Tuning a nanobody against a DinB family protein

The starting design is a 114-residue nanobody that sits against a mostly helical patch of its target, a DinB family protein from Actinomycetes, touching it with all three binding loops (CDRs).

Target sequence: MLARDDVAVRPAPAVWSPLEYACHVRDVFVVFADRATLMLTEDGPRFADWDQDAAAIAGRYWEQDPHRVAEELAEQGSHLSAVFAAVPPQSWARTGLRSNGSSFTVDSLGRYLLHDVVHHVADVSG

Starting nanobody: DVQLQESGGGLVQAGGSLRLSCAASGSISRLYTVGWWRQAPGKEREFVARILLSGEISLADSVKGRFTISIDSAENTLALQMNRLKPEDTAVYYCFAYRSGQYWGQGTQVTVSS

A model of the two together, with the target as the first chain:
Amino acid sequence: MLARDDVAVRPAPAVWSPLEYACHVRDVFVVFADRATLMLTEDGPRFADWDQDAAAIAGRYWEQDPHRVAEELAEQGSHLSAVFAAVPPQSWARTGLRSNGSSFTVDSLGRYLLHDVVHHVADVSG
Amino acid sequence: DVQLQESGGGLVQAGGSLRLSCAASGSISRLYTVGWWRQAPGKEREFVARILLSGEISLADSVKGRFTISIDSAENTLALQMNRLKPEDTAVYYCFAYRSGQYWGQGTQVTVSS
């Protein structure tokens, strides 16, 4: 996918290119690794909303090197996987708070991540 | 397994500055979070500052504006710059790291005299 000549080309003005989606997924991995880490090391952390559109603009996703992004995506995916693989059985129920005060667990965070990644892979593979 | 070693503690007058350093046995850039906690006599260990894998920094409200946390990747150290110190900052300061478990240094004493 990232080896294609048109990876930075948006299919429509409001639709991310394969490169932009890859940058997004890489950064989702980082955000979720941070959240899981805080839930495992602190009691009831509160998380600010993550604005994916603002992050894409601030990070200038359309200008990033596709080869570099592919390496970072693999690295951040591996880090996130390692965080969840190391969760002790008693810690899956540890909680965190969304900005609106609703709670989630390490377990529900992991399940949400899995669902979100599957959707992004389908979008860029299409 | 990560070994952490603090340095830079000591006695300082109120209003003074101190810089703590923490050396790590493995690459500090591969830790999921690194930070500083402190414990005053008769009190529970309390959060001071941390840096996440993303580079996101957080400080306790009691030290915001006075303390700065940073990583020196070339020296493989975590630092805590403490300015405008107060007697209530007196504590043992512990370097903390997380990756596949929690890792703590032995602590360094900071004493702020009036």
């Amino acid at each position: 996918m990232l080896a294609r000549d048109d990876v930075a080309v948006r299919p429509a003005p409001a639709v991310w290119s394969p490169l932009e989606y890859a940058c997004h997924v890489r950064d989702v991995f980082v955000v979720f690794a941070d959240r899981a880490t805080l839930m495992l090391t602190e009691d009831g952390p509160r998380f600010a909303d993550w604005d994916q559109d603002a992050a894409a603009i601030a990070g200038r996703y359309w200008e990033q090197d596709p080869h570099r992004v592919a390496e970072e995506l693999a690295e951040q995916g591996s880090h996130l996987s390692a965080v969840f693989a190391a969760v002790p059985p008693q810690s899956w129920a540890r909680t965190g708070l969304r900005s609106n005060g609703s709670s989630f667990t390490v377990d529900s965070l992991g399940r949400y991540l899995l669902h979100d990644v599957v959707h992004h892979v389908a979008d860029v593979s299409g | 397994d990560v070994q952490l070693q603090e340095s830079g503690g000591g006695l300082v007058q109120a209003g003074g500055s101190l810089r703590l350093s923490c050396a790590a046995s493995g690459s500090i850039s591969r830790l999921y979070t690194v930070g500083w906690w402190r414990q005053a006599p008769g009190k529970e260990r309390e959060f001071v500052a941390r840096i996440l894998l993303s580079g996101e920094i957080s400080l306790a409200d009691s030290v915001k504006g006075r303390f700065t946390i940073s990583i020196d990747s070339a020296e493989n150290t975590l630092a805590l710059q403490m300015n405008r110190l107060k007697p209530e900052d007196t504590a043992v300061y512990y370097c903390f790291a997380y990756r596949s478990g929690q890792y703590w240094g032995q602590g360094t004493q900071v004493t702020v005299s009036s």

Residues are numbered sequentially along each chain, not by an antibody scheme. In CDR1, Tyr32 lies against target Thr37, His79 and Val83, and Thr33 also meets target Thr37. In CDR2, Arg50, Leu52, Leu53, Ser54 and Glu56 face target Asp34, Leu38, Glu42 and His79. In CDR3, Phe96 and Tyr98 together cover target Thr37, Leu40 and Thr41.

All structures and outcomes here are computed predictions, not measurements. Each round makes changes to the best nanobody so far, called the reference, and is compared with it.

Round 1. True or false: changing phenylalanine 96 to glutamine makes the nanobody a weaker binder?

Result: True, it is predicted to be weaker. Phe96 rests against target Thr41, and with Gln96 the nanobody has no reliable pose. A flexible, polar amide probably covers the threonine less well than an aromatic ring.

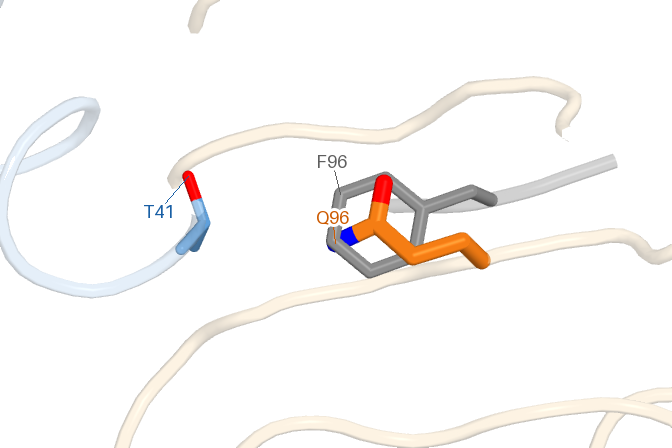
Phenylalanine 96 to glutamine beside target Thr41, with the old side chain gray, the new one orange and the target blue. Only one of the repeated predictions is pictured each time, with dashes for its possible hydrogen bonds; the text counts only contacts that most of the models share.

Round 2. Good or bad for binding: tyrosine 98 to glutamate?

Result: Bad, with a large predicted loss. Tyr98 spans target Thr37, Leu40 and Thr41, while the Glu98 variant cannot be placed with confidence. This uncharged patch likely suits a broad ring much better than a carboxylate that prefers water.

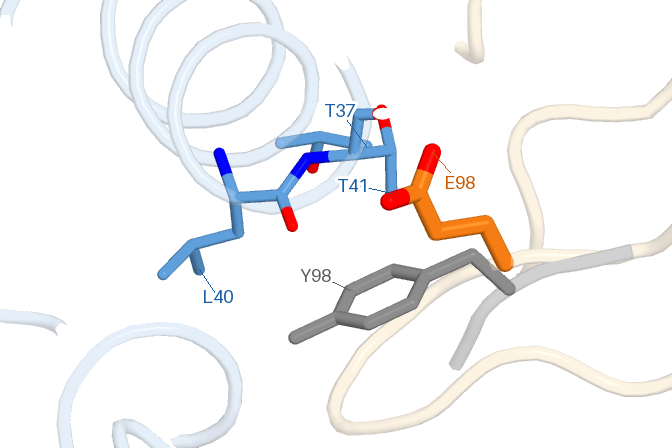
Tyrosine 98 to glutamate, overlaid on the reference pose, with target Thr37, Leu40 and Thr41.

Round 3. Does changing serine 54 to asparagine and glutamate 56 to tyrosine improve binding, or is it a liability?

Result: It's predicted to be a major liability. Ser54 hydrogen bonds to target Asp34 through both backbone and side chain, and Glu56 holds a like charge near that aspartate. Removing the repulsion sounds helpful, yet the pose becomes uncertain. This round cannot separate the two changes.

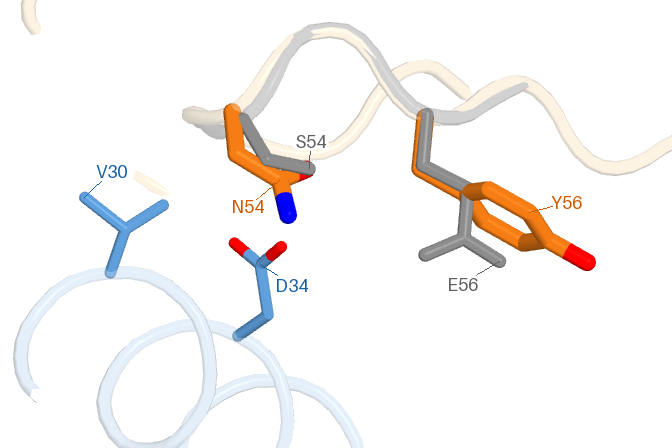
Serine 54 to asparagine and glutamate 56 to tyrosine, overlaid on the reference pose, with target Val30 and Asp34.

Round 4. Does changing arginine 50 to glutamate make the nanobody stickier to the target?

Result: No, it is modelled as far less sticky. Arg50 leans on target Leu38 and forms a salt bridge with target Glu42. Glu50 yields no convincing pose, plausibly because reversing the charge turns attraction into repulsion.

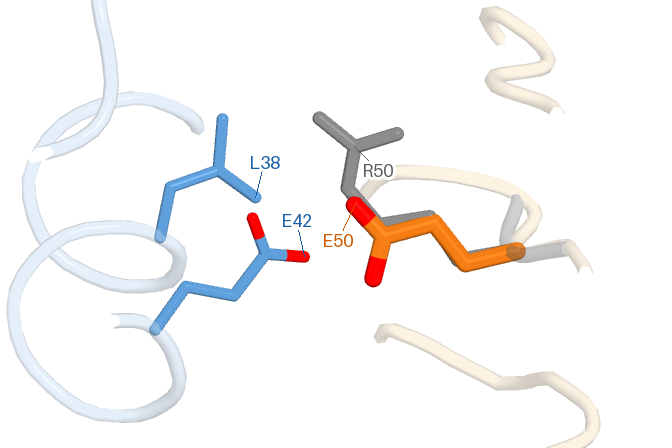
Arginine 50 to glutamate, overlaid on the reference pose, with target Leu38 and Glu42.

Round 5. True or false: changing arginine 30 to serine and tyrosine 32 to phenylalanine weakens binding?

Result: False, predicted binding becomes stronger. Nanobody position 30 has no steady contact before or after. The ring at 32, now without its hydroxyl, keeps target Thr37 and Val83 and trades His79 for Ala82. A less polar ring may suit these largely hydrophobic neighbors, though neither change can be credited alone. Both carry forward into the new reference.

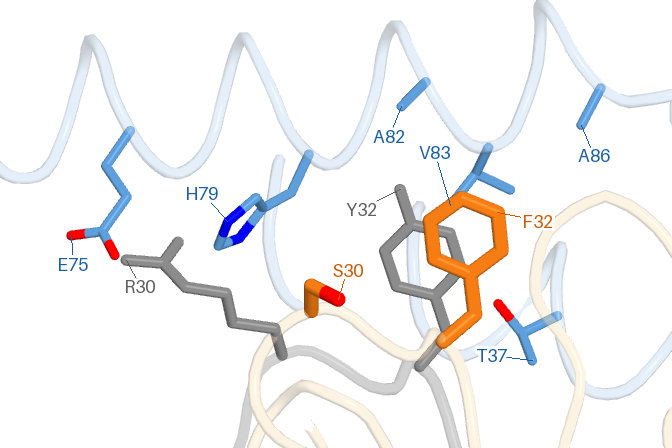
Tyrosine 32 to phenylalanine and arginine 30 to serine, with target Thr37, His79, Ala82 and Val83.

Round 6. Good or bad for binding: serine 54 to leucine?

Result: Bad, by a wide computed margin. Leucine has no hydroxyl to continue serine's side-chain hydrogen bond to target Asp34, and no dependable pose emerges. Greasy bulk beside a charged group is probably a poor match.

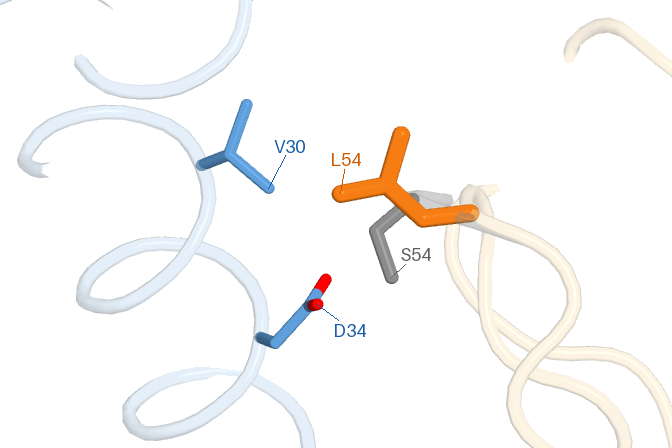
Serine 54 to leucine, with target Val30 and Asp34.

Round 7. Does changing phenylalanine 32 to histidine and arginine 99 to methionine improve binding, or is it a liability?

Result: It's a predicted liability. His32 keeps target Thr37 and Val83 but loses Ala82. Arg99 grazes target Ala82 and Ala86, whereas Met99 makes no lasting contact. Elsewhere, Leu53 gains a backbone hydrogen bond to target Asp34 and Tyr98 renews its contact with target Thr37. The losses may outweigh these gains, but which change is responsible is unclear.

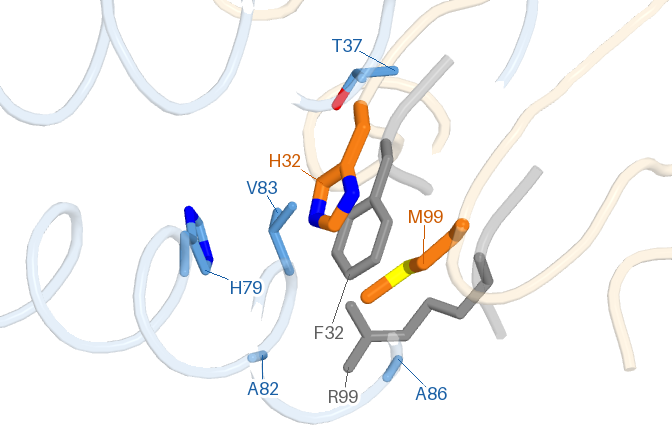
Phenylalanine 32 to histidine and arginine 99 to methionine, with target Thr37, Ala82, Val83 and Ala86.

Round 8. Does changing serine 54 to asparagine on its own make the nanobody stickier?

Result: No, it is predicted to be much less sticky. Serine's hydrogen bonds to target Asp34 give way to an unresolved pose. Asparagine can hydrogen bond too, so size or geometry is the likelier problem. This change could be enough to explain round 3, which leaves the effect of Tyr56 unknown.

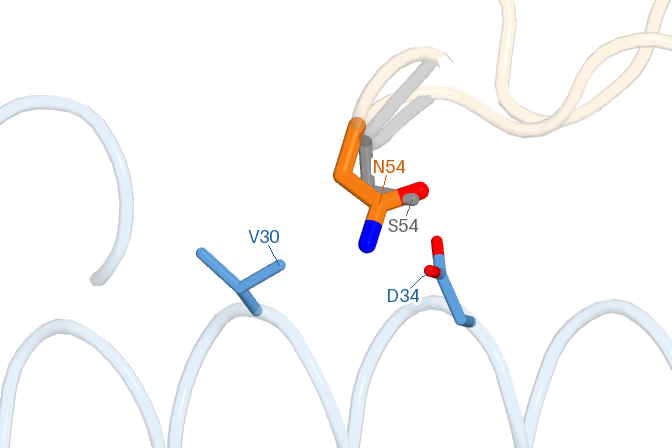
Serine 54 to asparagine, overlaid on the reference pose, with target Val30 and Asp34.

Round 9. True or false: changing serine 100 to tyrosine makes the nanobody a weaker binder?

Result: True, its computed binding is weaker. Ser100 only brushes target Ala86, while Tyr100 settles against it. The fuller contact does not explain the loss, a reminder that touching more of the target is not automatically a gain.

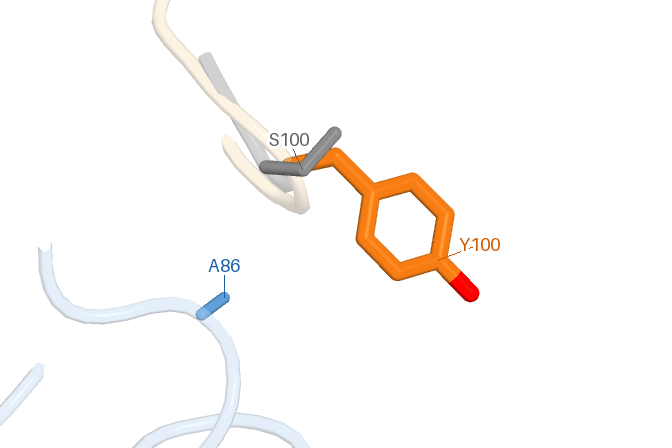
Serine 100 to tyrosine, with target Ala86.

Round 10. Good or bad for binding: serine 54 to threonine?

Result: Bad, and the predicted drop is steep. Thr54 still hydrogen bonds to target Asp34, but the backbone bond seen with serine disappears and the pose shifts. Threonine adds only a methyl group, which suggests that this site has very little room to spare.

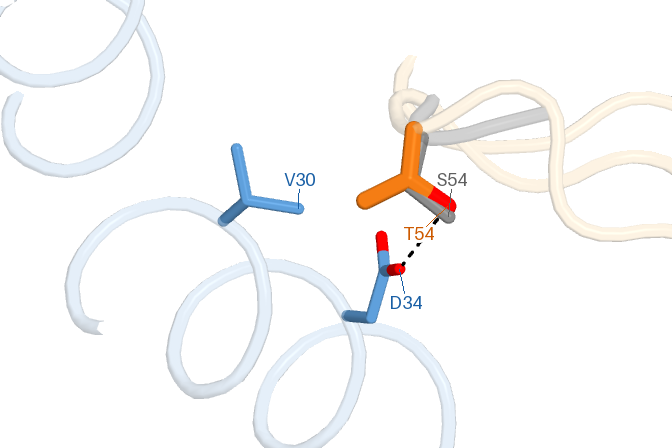
Serine 54 to threonine, with target Val30 and Asp34.

Round 11. Does changing arginine 50 to histidine and serine 54 to glutamate improve binding, or is it a liability?

Result: It's a severe liability in the prediction. The original residues bond to target Glu42 and Asp34 respectively, and the variant has no trustworthy pose. Histidine, shorter and mostly neutral, is unlikely to keep the salt bridge, and Glu54 would bring negative charge toward target Asp34. Either or both could be at fault.

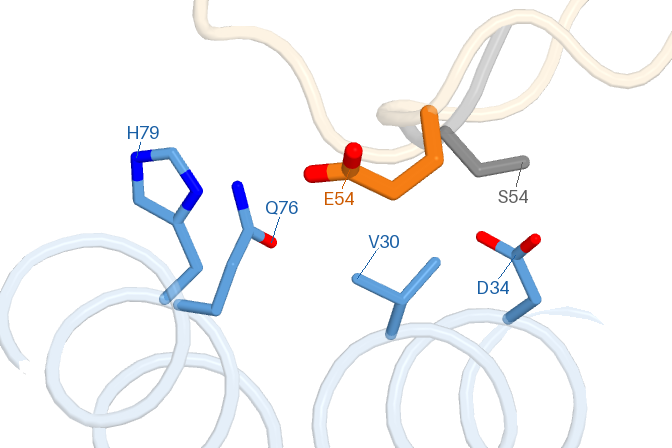
Serine 54 to glutamate, overlaid on the reference pose, with target Val30, Asp34, Gln76 and His79.

Round 12. Does changing phenylalanine 32 to valine and phenylalanine 96 to serine make the nanobody stickier?

Result: No, it is expected to be far less sticky. Phe32 covers target Thr37, Ala82 and Val83, and Phe96 covers target Thr41. With both rings replaced by smaller groups, the nanobody's placement is doubtful. Lost hydrophobic surface is a likely cause, though each change's share is unknown.

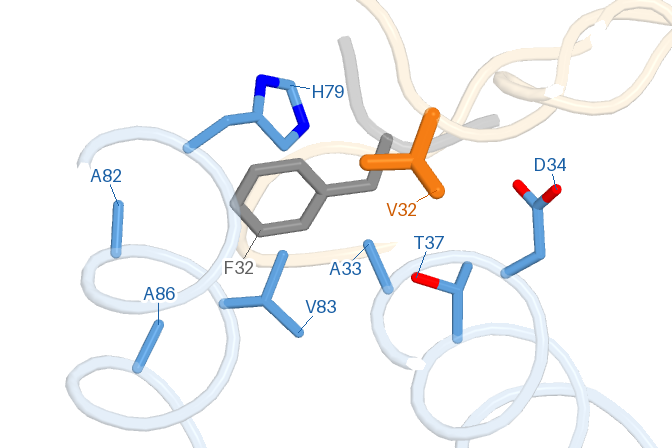
Phenylalanine 32 to valine, with target Thr37, His79, Ala82 and Val83.

Round 13. True or false: changing arginine 99 to serine weakens binding?

Result: False; predicted binding barely shifts. Arg99 skims target Ala82 and Ala86, and Ser99 keeps only a light touch on Ala86. The long, charged side chain seems to add little here. The reference keeps Arg99.

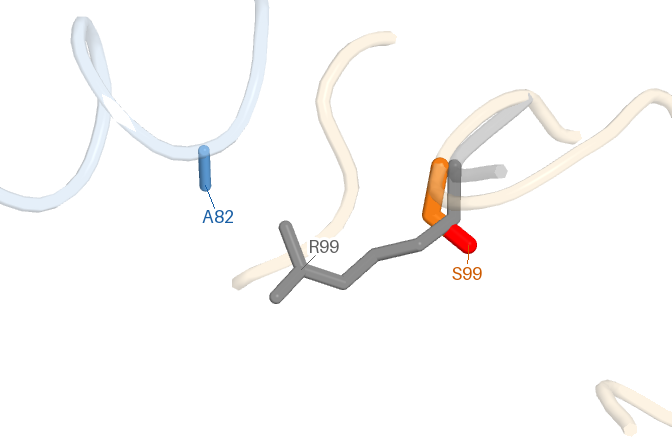
Arginine 99 to serine, with target Ala82.

Round 14. Good or bad for binding: threonine 33 to proline?

Result: Good, with a large predicted gain. Pro33 meets target Thr37 just as Thr33 does, so the differences lie elsewhere. Leu53 gains contact with target Val30 and a backbone hydrogen bond to target Asp34, and Tyr98 closes back onto target Thr37. Meanwhile Phe32 gives up its packing against target Thr37, Ala82 and Val83. Proline restricts the backbone, and may shape CDR1 so that the other loops seat better. Pro33 joins Ser30 and Phe32 in the new reference.

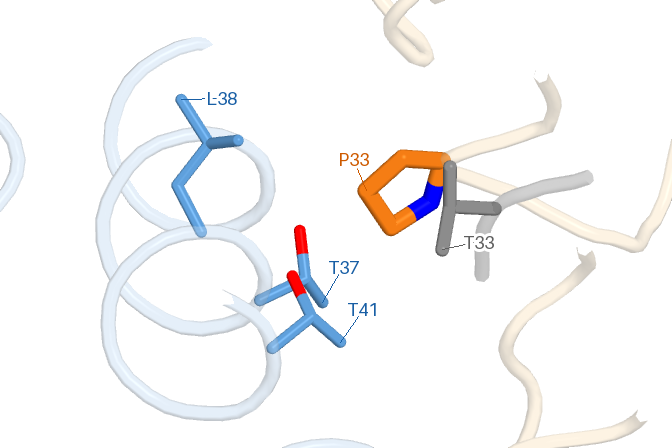
Threonine 33 to proline, with target Thr37, Leu38 and Thr41.

Round 15. Does changing phenylalanine 32 to tyrosine and tyrosine 98 to arginine improve binding, or is it a liability?

Result: It's modelled as a heavy liability. Phe32 now only grazes target Thr37, while Tyr98 lies across target Thr37, Leu40 and Thr41. The variant finds no clear pose. Putting a charge on that neutral patch is the more obvious suspect, but the restored hydroxyl at 32 may also matter.

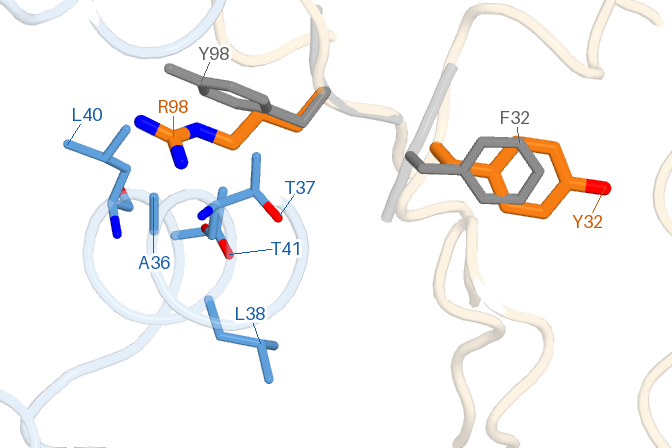
Tyrosine 98 to arginine and phenylalanine 32 to tyrosine, overlaid on the reference pose, with target Thr37, Leu40 and Thr41.

Round 16. Does changing leucine 53 to isoleucine make the nanobody stickier?

Result: No, it is computed to be much less sticky. Ile53 keeps leucine's contact with target Val30 and the backbone hydrogen bond to target Asp34, and even adds target His79. The contacts do not account for the loss. Branching closer to the backbone might strain the loop.

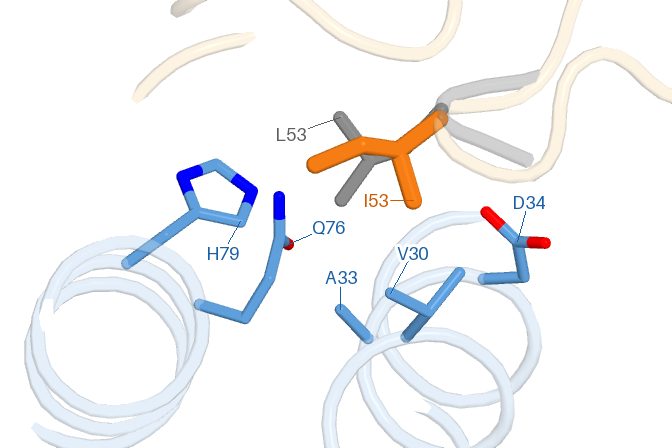
Leucine 53 to isoleucine, with target Val30, Asp34 and His79.

Round 17. True or false: changing tyrosine 98 to arginine and glutamine 102 to aspartate weakens binding?

Result: True, predicted binding becomes far weaker. In the reference, Tyr98 covers target Thr37, Leu40 and Thr41, and Gln102 brushes the latter two. The variant takes a different pose, with Arg98 just reaching target Gln76 and His79 and Asp102 holding no steady contact. Neither change is isolated, but the outcome fits the idea that this patch favors the tyrosine ring.

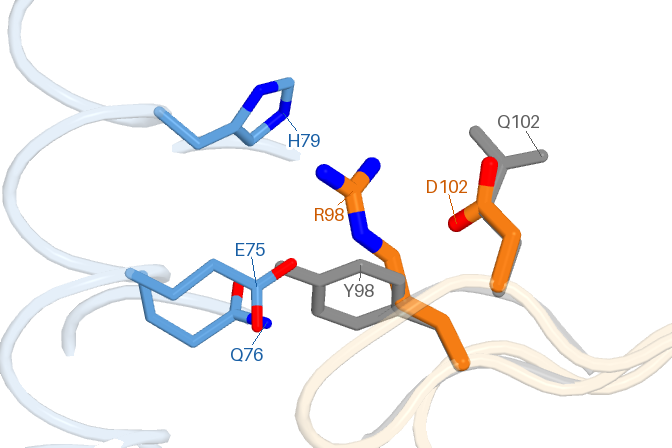
Tyrosine 98 to arginine and glutamine 102 to aspartate, with the reference overlaid on the new pose beside target Glu75, Gln76 and His79.

The best design overall comes from round 14 and carries arginine 30 to serine, tyrosine 32 to phenylalanine and threonine 33 to proline. It is predicted to bind far better than the start, with a confidently modelled interface.

Final nanobody: DVQLQESGGGLVQAGGSLRLSCAASGSISSLFPVGWWRQAPGKEREFVARILLSGEISLADSVKGRFTISIDSAENTLALQMNRLKPEDTAVYYCFAYRSGQYWGQGTQVTVSS

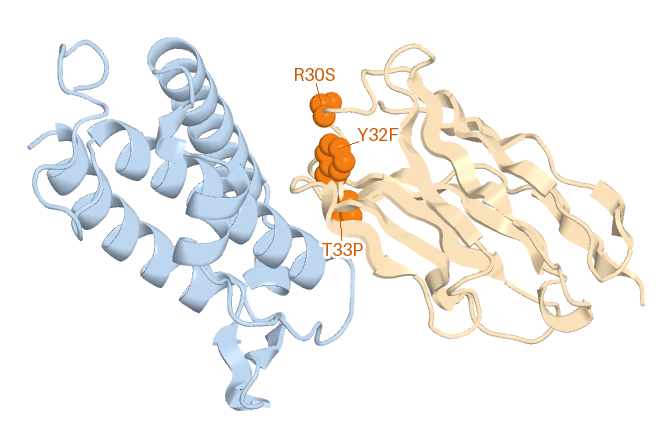
The whole final complex, with the target pale blue, the nanobody pale orange and the side chains that differ from the start as orange spheres.

So what does this target want from a binder? The predictions favor precise polar partners for two of its acidic residues. Target Glu42 pairs with the long, positive Arg50, which also lies along target Leu38. Target Asp34 pairs with the small hydroxyl of Ser54, where even threonine is costly. Two nanobody leucines flank these bonds: Leu52 against target Asp34 and Leu38, and Leu53 against target Val30, with its own backbone hydrogen bond to Asp34.

Over target Thr37, Leu40 and Thr41, the predictions favor uncharged rings: aromatic Phe96 and Tyr98, plus proline at 33, whose benefit appears to come from how the loops sit together. Nanobody position 99 tolerates serine, and Phe32 ends up at the edge of the interface.

The changes to avoid, by these predictions, are a negative charge at nanobody position 50, isoleucine at 53, side chains larger than serine at 54, polar or charged replacements for the rings at 96 and 98, and a bulky tyrosine at 100.